Edits to an antibody Fv against an N4 Gp49/Sf6 gene 66 family phage protein

The target was a phage protein of the N4 Gp49/Sf6 gene 66 family, from Alphaproteobacteria: MDSLKLGDAAAAAVSKTDNRVTLDSMIAKVEATEYLWPDVMPHMTICVIRLKNGFSLVGKSAPADPENFDLDLGQKFAFEDAVRQMWPLEGYALRERMAGEA

The starting Fv was: VH: QVQLVQSGAEVKKPGASVKVSCKAFGYNFSYSAIHWVRQAPGQGLEWVGWIQGDYGLTKYAQKFQGRVTMTRDTSISTAYMELSRLRSDDTAVYYCARLPLRPRAGGNNVWGQGTMVTVSS VL: DIQMTQSPSSVSASVGDRVTIACRASQDISSYLNWYQQRPGKAPQLLIYAASSLQSGVPSRFSGSGSGTDFTLTINSLQPEDFATYYCQQYRNMPVTFGGGTKLEIK

Folding the sequences together gives this model.
């Protein structure tokens, strides 16, 4: 299940203003993705994202049982893991902008 | 029943573009990726690229980088591949596919019927 | 990218023969290999997944073996319907890559 989408939907449902970090806004800032599968753990997927501002983040995904490996889902989950790390950073940036406008 | 249904054959002139559609039935499009694979007449299978259903993440084979664009519309479970600046050696059958990329892969192999794209003067 | 090399590129054989097709990966892909059959005018169909596991509905005369870099598809007691082209395909990492194909022609 897409925990990012569930969290975004929950935030939208309780929001009184449009001043929030949305999942769509974070996805829109991703400029490039690259994937790696390390030799020491070939069922692990590592996702590197580069943001449009040049910042980078790394996510990962690996099933506990290597037989549950899925190449396509591994890429999805590793990407989600990287994007999840953007939320606190984007939230901080929003608060800085709001403080400057006050 | 899981299936992929592609748009019909296309005839194009060099320099034009083509957009092929691939509509998915019988599974959750958002949790899946669509691979595009082409096959020139009498030739082997050539991977063109991949699009993830949920986030629209793409990766293209280096040969097609800059000429191919893959998109999707999750509301109608449809993936698209657009190839621009066509040349005669782009003449091929273009398949969309859900590939069996796991050790427990049975049942997950689904190919569209293929779309013939002919590029001729 | 992981290169997949198939051999031979074509083979002629008679009904009842045993045919062996080889596939070599440019790096260790463990057992992350599929084999497909493609009959003329049709989309590819999965025969073997995970290098050696037979897909449901595929006749037992097909078998796969190997791990690491060297893989084999074997067809025992060749039948007329086995006239097709066979492809290996790795999924160890992206991009997924196919072998060049082996065309099996029945004498």
């Amino acid at each position: 299940m897409d925990s990012l989408k569930l969290g975004d939907a929950a935030a939208a449902a309780v929001s009184k203003t449009d001043n929030r970090v949305t999942l769509d806004s974070m996805i829109a800032k991703v400029e490039a993705t690259e994937y790696l599968w390390p030799d020491v753990m070939p069922h692990m997927t590592i996702c590197v994202i580069r943001l449009k501002n040049g910042f980078s983040l790394v996510g990962k995904s690996a099933p506990a049982d290597p037989e549950n490996f899925d190449l396509d889902l591994g890429q999805k989950f590793a990407f989600e893991d990287a994007v999840r790390q953007m939320w606190p950073l984007e939230g901080y940036a929003l608060r800085e902008r709001m403080a400057g406008e006050a | 029943q899981v299936q992929l249904v592609q748009s019909g054959a296309e005839v194009k002139k060099p320099g034009a573009s083509v957009k092929v559609s691939c509509k998915a039935f019988g599974y959750n499009f958002s949790y899946s990726a669509i691979h595009w694979v082409r096959q020139a007449p009498g030739q082997g299978l050539e991977w063109v690229g991949w699009i993830q259903g949920d986030y629209g993440l793409t990766k293209y084979a280096q040969k097609f980088q800059g000429r191919v664009t893959m998109t999707r519309d999750t509301s109608i479970s449809t993936a698209y591949m657009e190839l621009s600046r066509l040349r005669s050696d782009d003449t091929a059958v273009y398949y969309c596919a859900r590939l069996p990329l796991r050790p427990r892969a049975g049942g997950n192999n689904v190919w569209g019927q293929g779309t013939m794209v002919t590029v001729s003067s | 990218d992981i290169q997949m090399t198939q051999s031979p590129s074509s083979v002629s054989a008679s009904v009842g023969d045993r045919v062996t097709i080889a596939c070599r990966a440019s790096q260790d892909i463990s057992s992350y290999l599929n084999w497909y059959q493609q009959r003329p005018g049709k989309a590819p169909q999965l025969l073997i997944y995970a290098a050696s596991s037979l897909q449901s509905g595929v006749p037992s005369r097909f078998s796969g073996s190997g791990s690491g870099t060297d893989f084999t598809l074997t067809i025992n007691s060749l039948q007329p319907e086995d006239f097709a082209t066979y492809y290996c395909q790795q999924y160890r990492n992206m991009p997924v890559t196919f072998g060049g194909g082996t065309k099996l022609e029945i004498k």

The site comprised an acidic loop (D65 to D70), the following helix (L71 to E80), a strand and loop around W37, and nearby residues including D2, K5 and I27. Antibody residues are marked VH or VL, and unmarked residues are the target's; numbering is sequential along each chain. All structures and effects on binding were computed, not measured. Each round was compared with its parent, the best design up to that point.

Round 1 made the edit VL M94K, at a CDR-L3 methionine that lay against W37 and L71. The predicted outcome was a large loss of binding. The variant could not be placed reliably on the target, perhaps because a charged amine is costly to bury between aromatic and aliphatic side chains.

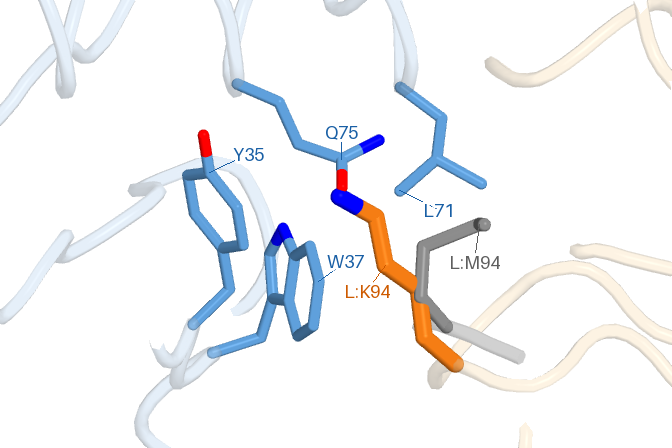
VL M94K laid onto the parent's pose, with the old side chain gray, the new one orange, and target residues Y35, W37, L71 and Q75 blue. These views use one predicted model apiece and draw its polar contacts as dashes; only those that persist from model to model count as bonds in the text.

Round 2 tried VL Y32M in CDR-L1, where the tyrosine rested on F69. The variant was predicted to bind better and became the parent. The methionine kept F69 and also reached P42 and H43, while VH H35 settled against D72. A flexible side chain probably fitted this recess more closely than a rigid ring.

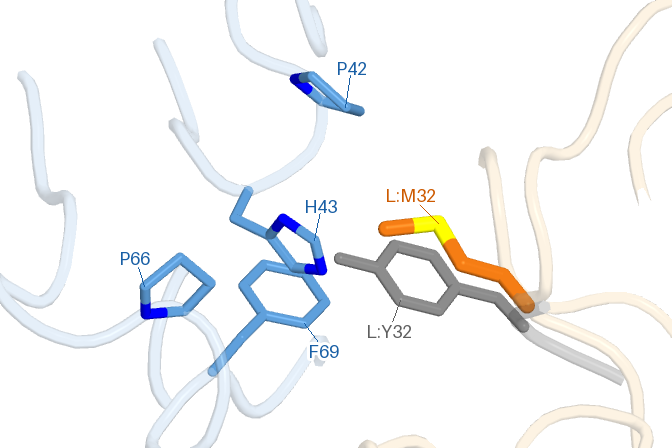
VL Y32M with target residues P42, H43, P66 and F69.

Round 3 introduced VH S30T, at a CDR-H1 serine that only grazed K76. In the model, this form performed on a par with the parent, which was retained. The threonine made equally little contact, suggesting that the added methyl group had nothing to engage.

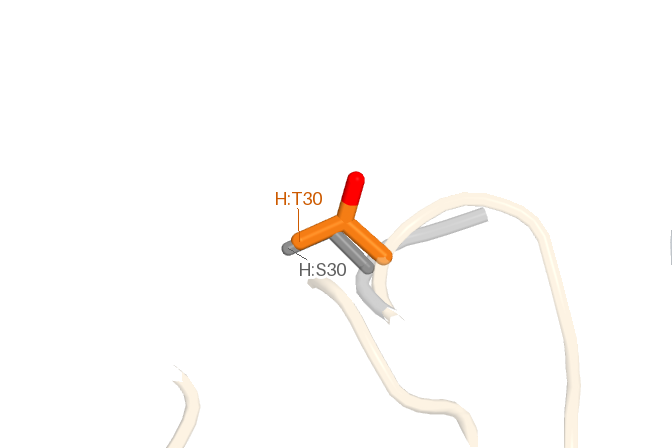
The VH S30T edit in close-up.

Round 4 tested VH R104Y in CDR-H3. The arginine had paired with D65 and E67 in the starting design, but only brushed E67 in the parent. Predicted affinity was severely compromised. The tyrosine lay against E67 and N68, and VH Y55 lost contact with K5. These changes hardly explain so large a drop, although removing a positive charge beside the acidic loop may have mattered.

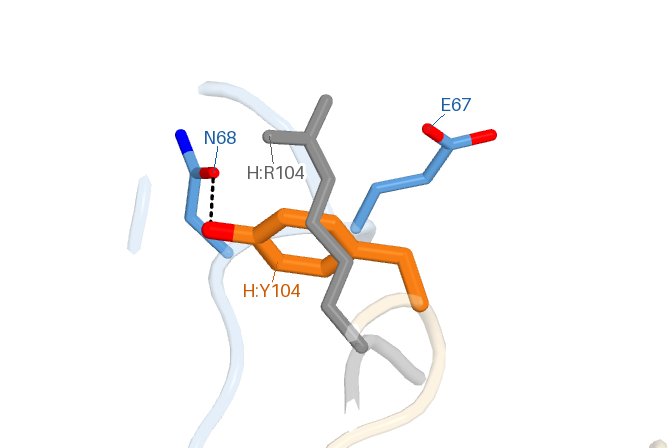
VH R104Y with target residues E67 and N68.

Round 5 made VL R92F in CDR-L3. The arginine formed a salt bridge with D39, hydrogen-bonded to the W37 backbone and leaned on W37 and P42. With the edit applied, binding was expected to be greatly reduced. No dependable binding arrangement emerged. Phenylalanine can make neither polar interaction, which was the likely cause.

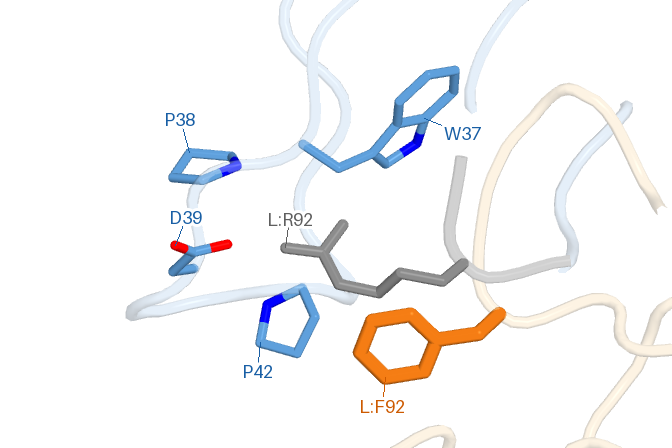
VL R92F with target residues W37, P38, D39 and P42.

Round 6 combined VH R102S and VH R104K in CDR-H3. The first arginine formed a salt bridge with D70, and the second skimmed E67. The computed outcome was no real change in binding, and neither edit was kept. The serine still touched D70 and hydrogen-bonded to the F69 backbone, while the lysine lay along E67. The new bond may have offset the lost salt bridge, and lysine preserved the charge that tyrosine had removed.

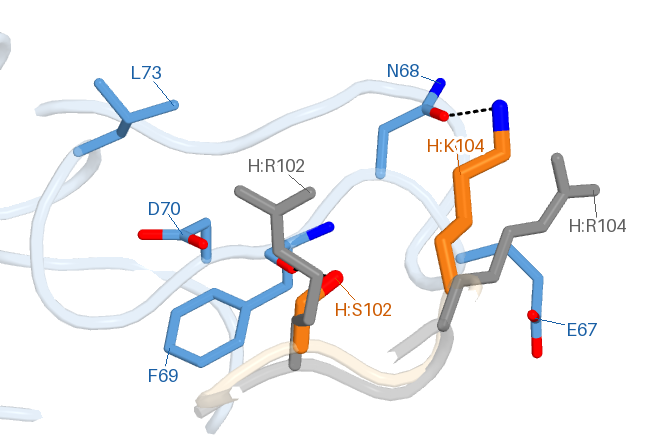
VH R102S and VH R104K with target residues E67 to D70 and L73.

Round 7 tried VH N108E, at a CDR-H3 asparagine in marginal contact with D70. The variant was predicted to bind worse. The glutamate found no consistent partner, although VH Y55 gained contact with K76. Repulsion from the acidic loop was a plausible reason.

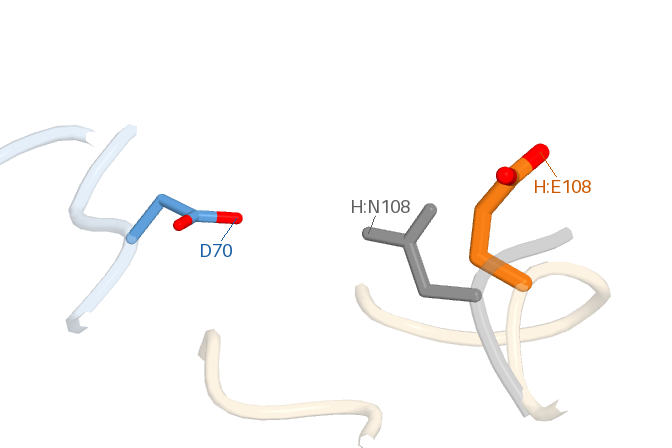
VH N108E with target residue D70.

Round 8 brought together VH H35L, VL Y91R and VL V96T. The CDR-H1 histidine hydrogen-bonded to D72; in CDR-L3, the tyrosine lightly touched F69 and L71, and the valine grazed L71. The modelled form performed far worse than the parent. Its position on the target was uncertain, and no single edit could be blamed. Both the removal of a D72 partner and the added polarity beside hydrophobic residues may have contributed.

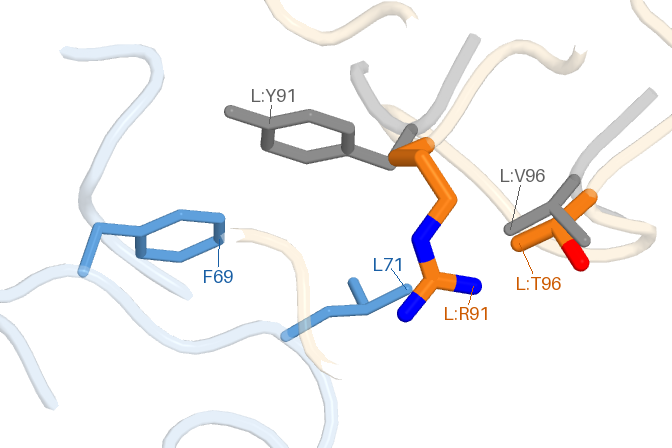
VL Y91R and VL V96T with target residues F69 and L71.

Round 9 combined VH D54W, VH Y55R and VL N93L. In CDR-H2, the aspartate bridged to K5 and K76 despite nearby D2 and E80, while the tyrosine contacted K5, I27 and F79 and hydrogen-bonded to E80. The CDR-L3 asparagine rested on W37. Predicted affinity was compromised. The tryptophan met Q75 and K76, the arginine touched F79 and bonded to T33, and the leucine stayed on W37. New contacts formed elsewhere, but VH H35 and VH W50 both lost their hydrogen bonds to D72. These losses and the missing salt bridges probably outweighed the gains.

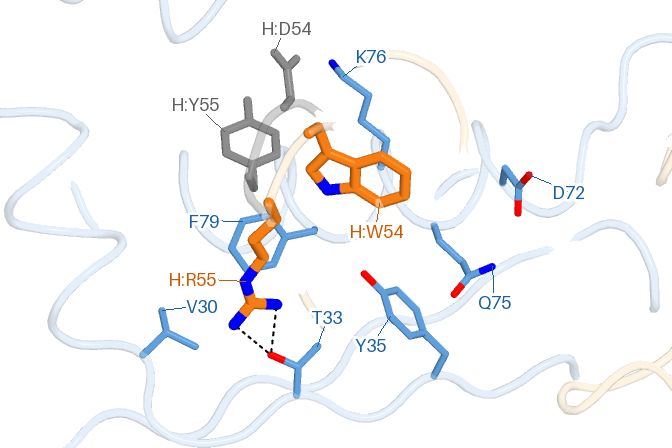
VH D54W and VH Y55R with target residues including T33, D72, Q75, K76 and F79.

Round 10 paired VH P103L with VL N93Q. The CDR-H3 proline lay against E67 and F69, and the asparagine against W37. With both applied, binding was expected to be enhanced, and the pair was carried forward. Both new residues kept those contacts, and the leucine added a main-chain hydrogen bond with F69. Elsewhere, VH Y55 traded K5 for K76, and packing on D72 and P42 loosened. Proline lacks a backbone NH, so its replacement may have allowed the new bond, but neither edit was tested alone.

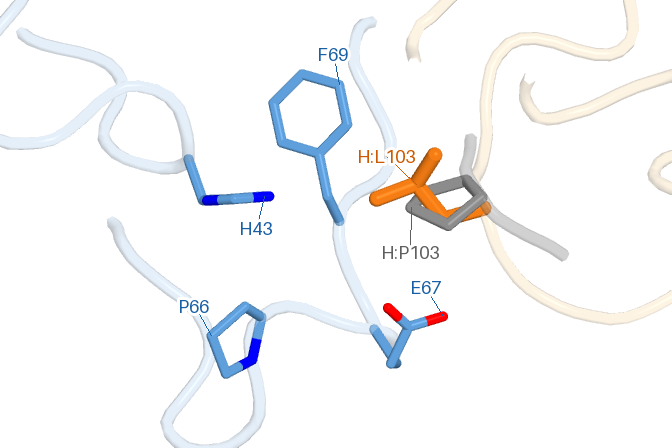
VH P103L with target residues H43, P66, E67 and F69.

Round 11 combined VH D54E, VH L57V and VL Y91F. The aspartate paired with K5 and K76, the CDR-H2 leucine sat on F79, and the tyrosine just reached F69 and L71. The variant was predicted to bind better and became the parent. The glutamate kept both salt bridges and packed against D2, K5 and K76, the valine added T33, and the phenylalanine settled onto F69. VH Y31 also gained L73 and F77, and VH H35 packed against D72 again. Closer packing overall was the likely benefit, with each edit's share unresolved.

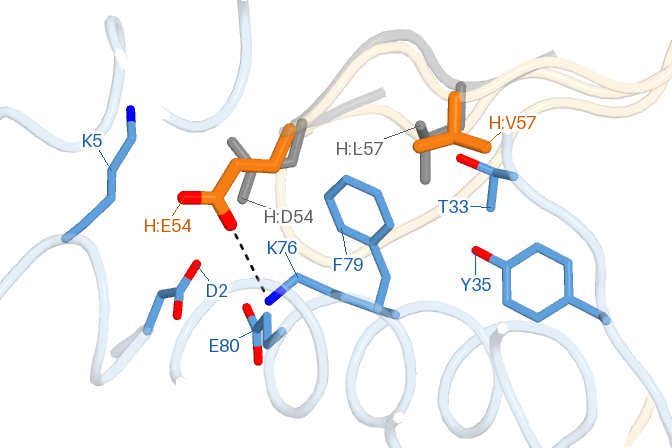
VH D54E and VH L57V with target residues including D2, K5, T33, K76 and F79.

Round 12 reversed a charge with VH E54K. The glutamate bridged to K5 and K76 but lay close to D2 and E80. This form was computed to perform on a par with the parent and was not kept. The lysine formed a salt bridge with D2, while VH Y31 lost L73 and F77. This patch of mixed charge apparently offered a partner to either sign.

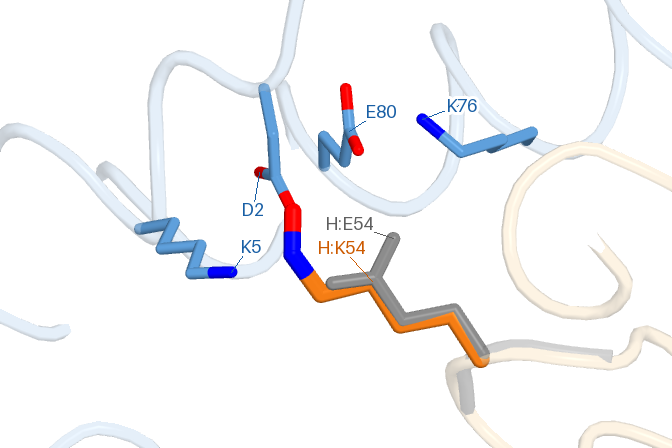
VH E54K with target residues D2, K5, K76 and E80.

Round 13 tested VH Y55N. The tyrosine hydrogen-bonded to D2 and E80 and lay against I27, K76 and F79. Predicted affinity was compromised. The asparagine touched only M1 and F79, and VH Y31 and VH H35 lost packing along the helix. It was probably too small to replace a ring that supplied both nonpolar surface and a well-placed hydroxyl.

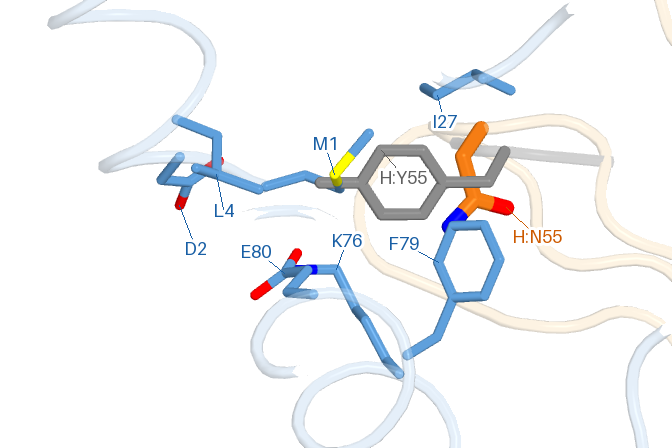
VH Y55N with target residues including M1, D2, I27, K76, F79 and E80.

Round 14 made VL S53R, at a CDR-L2 serine with no persistent target contact. With the edit applied, binding was expected to be maintained, and the parent was retained. The arginine formed a salt bridge with E67, but such pairs at an interface's edge may add little because water competes for both charges.

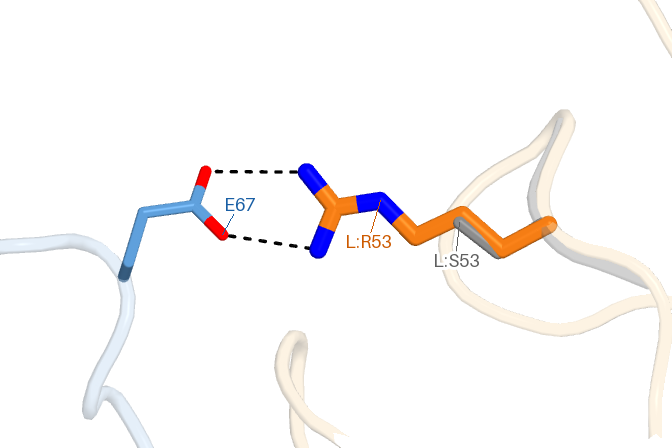
VL S53R with target residue E67.

Round 15 combined VH Q52E, VL S53R and VL M94L. The CDR-H2 glutamine touched K76, the serine had no regular partner, and the methionine lay against W37 and L71. The predicted outcome was no real change in binding, and the edits were not kept. The glutamate stayed on K76, the arginine again paired with E67, and the leucine kept W37 while exchanging L71 for Q75. VH K59 gained Y35, whereas VH Y31 lost L73 and F77. Leucine seemed to preserve the hydrophobic character of its position, although opposing effects could have cancelled.

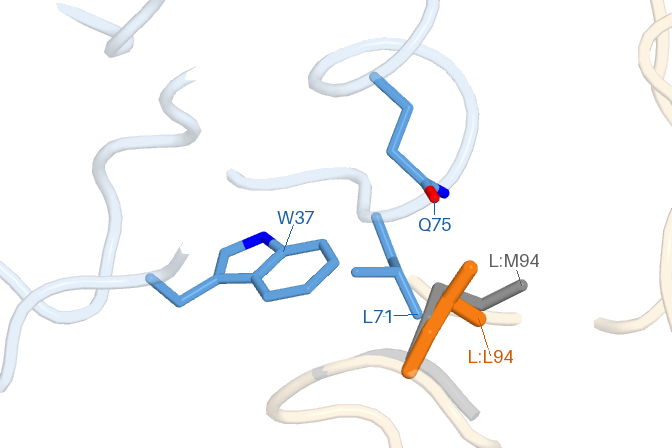
VL M94L with target residues W37, L71 and Q75.

The best design overall came from round 11 and carried VH D54E, VH L57V, VH P103L, VL Y32M, VL Y91F and VL N93Q. It was predicted to bind far better than the starting Fv, with a confidently modelled interface.

Its sequence was: VH: QVQLVQSGAEVKKPGASVKVSCKAFGYNFSYSAIHWVRQAPGQGLEWVGWIQGEYGVTKYAQKFQGRVTMTRDTSISTAYMELSRLRSDDTAVYYCARLPLRLRAGGNNVWGQGTMVTVSS VL: DIQMTQSPSSVSASVGDRVTIACRASQDISSMLNWYQQRPGKAPQLLIYAASSLQSGVPSRFSGSGSGTDFTLTINSLQPEDFATYYCQQFRQMPVTFGGGTKLEIK

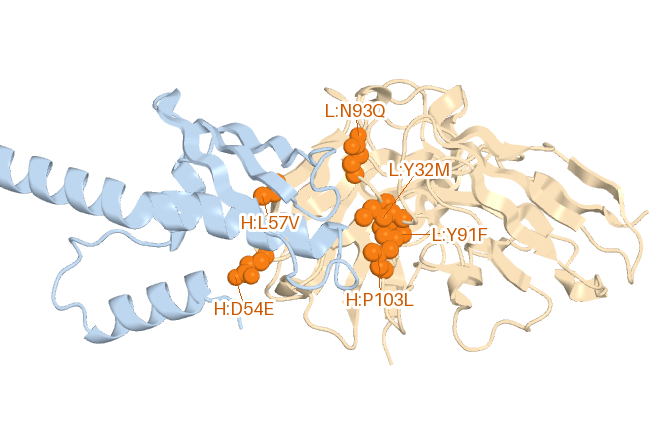
The final complex, with the target pale blue, the Fv pale orange and side chains that differ from the start as orange spheres.

The predictions favored nonpolar side chains around W37, F69 and L71: methionine at VL 32, methionine or perhaps leucine at VL 94, and, as parts of combined edits, phenylalanine at VL 91 and leucine at VH 103. Main-chain hydrogen bonds from VH L101 and VH L103 held L71 and F69. Around this core, they favored arginine at VL 92 for D39 and the W37 backbone, tyrosine at VH 55 for F79 and E80, and probably intact hydrogen bonds from VH H35 and VH W50 to D72. A positive residue appeared preferable at VH 104, whereas VH 54 accepted either charge. They disfavored lysine at VL 94, added negative charge near D70, aromatic replacements for VL R92 or VH R104, and a small polar residue at VH 55. An extra salt bridge to E67 brought no predicted benefit.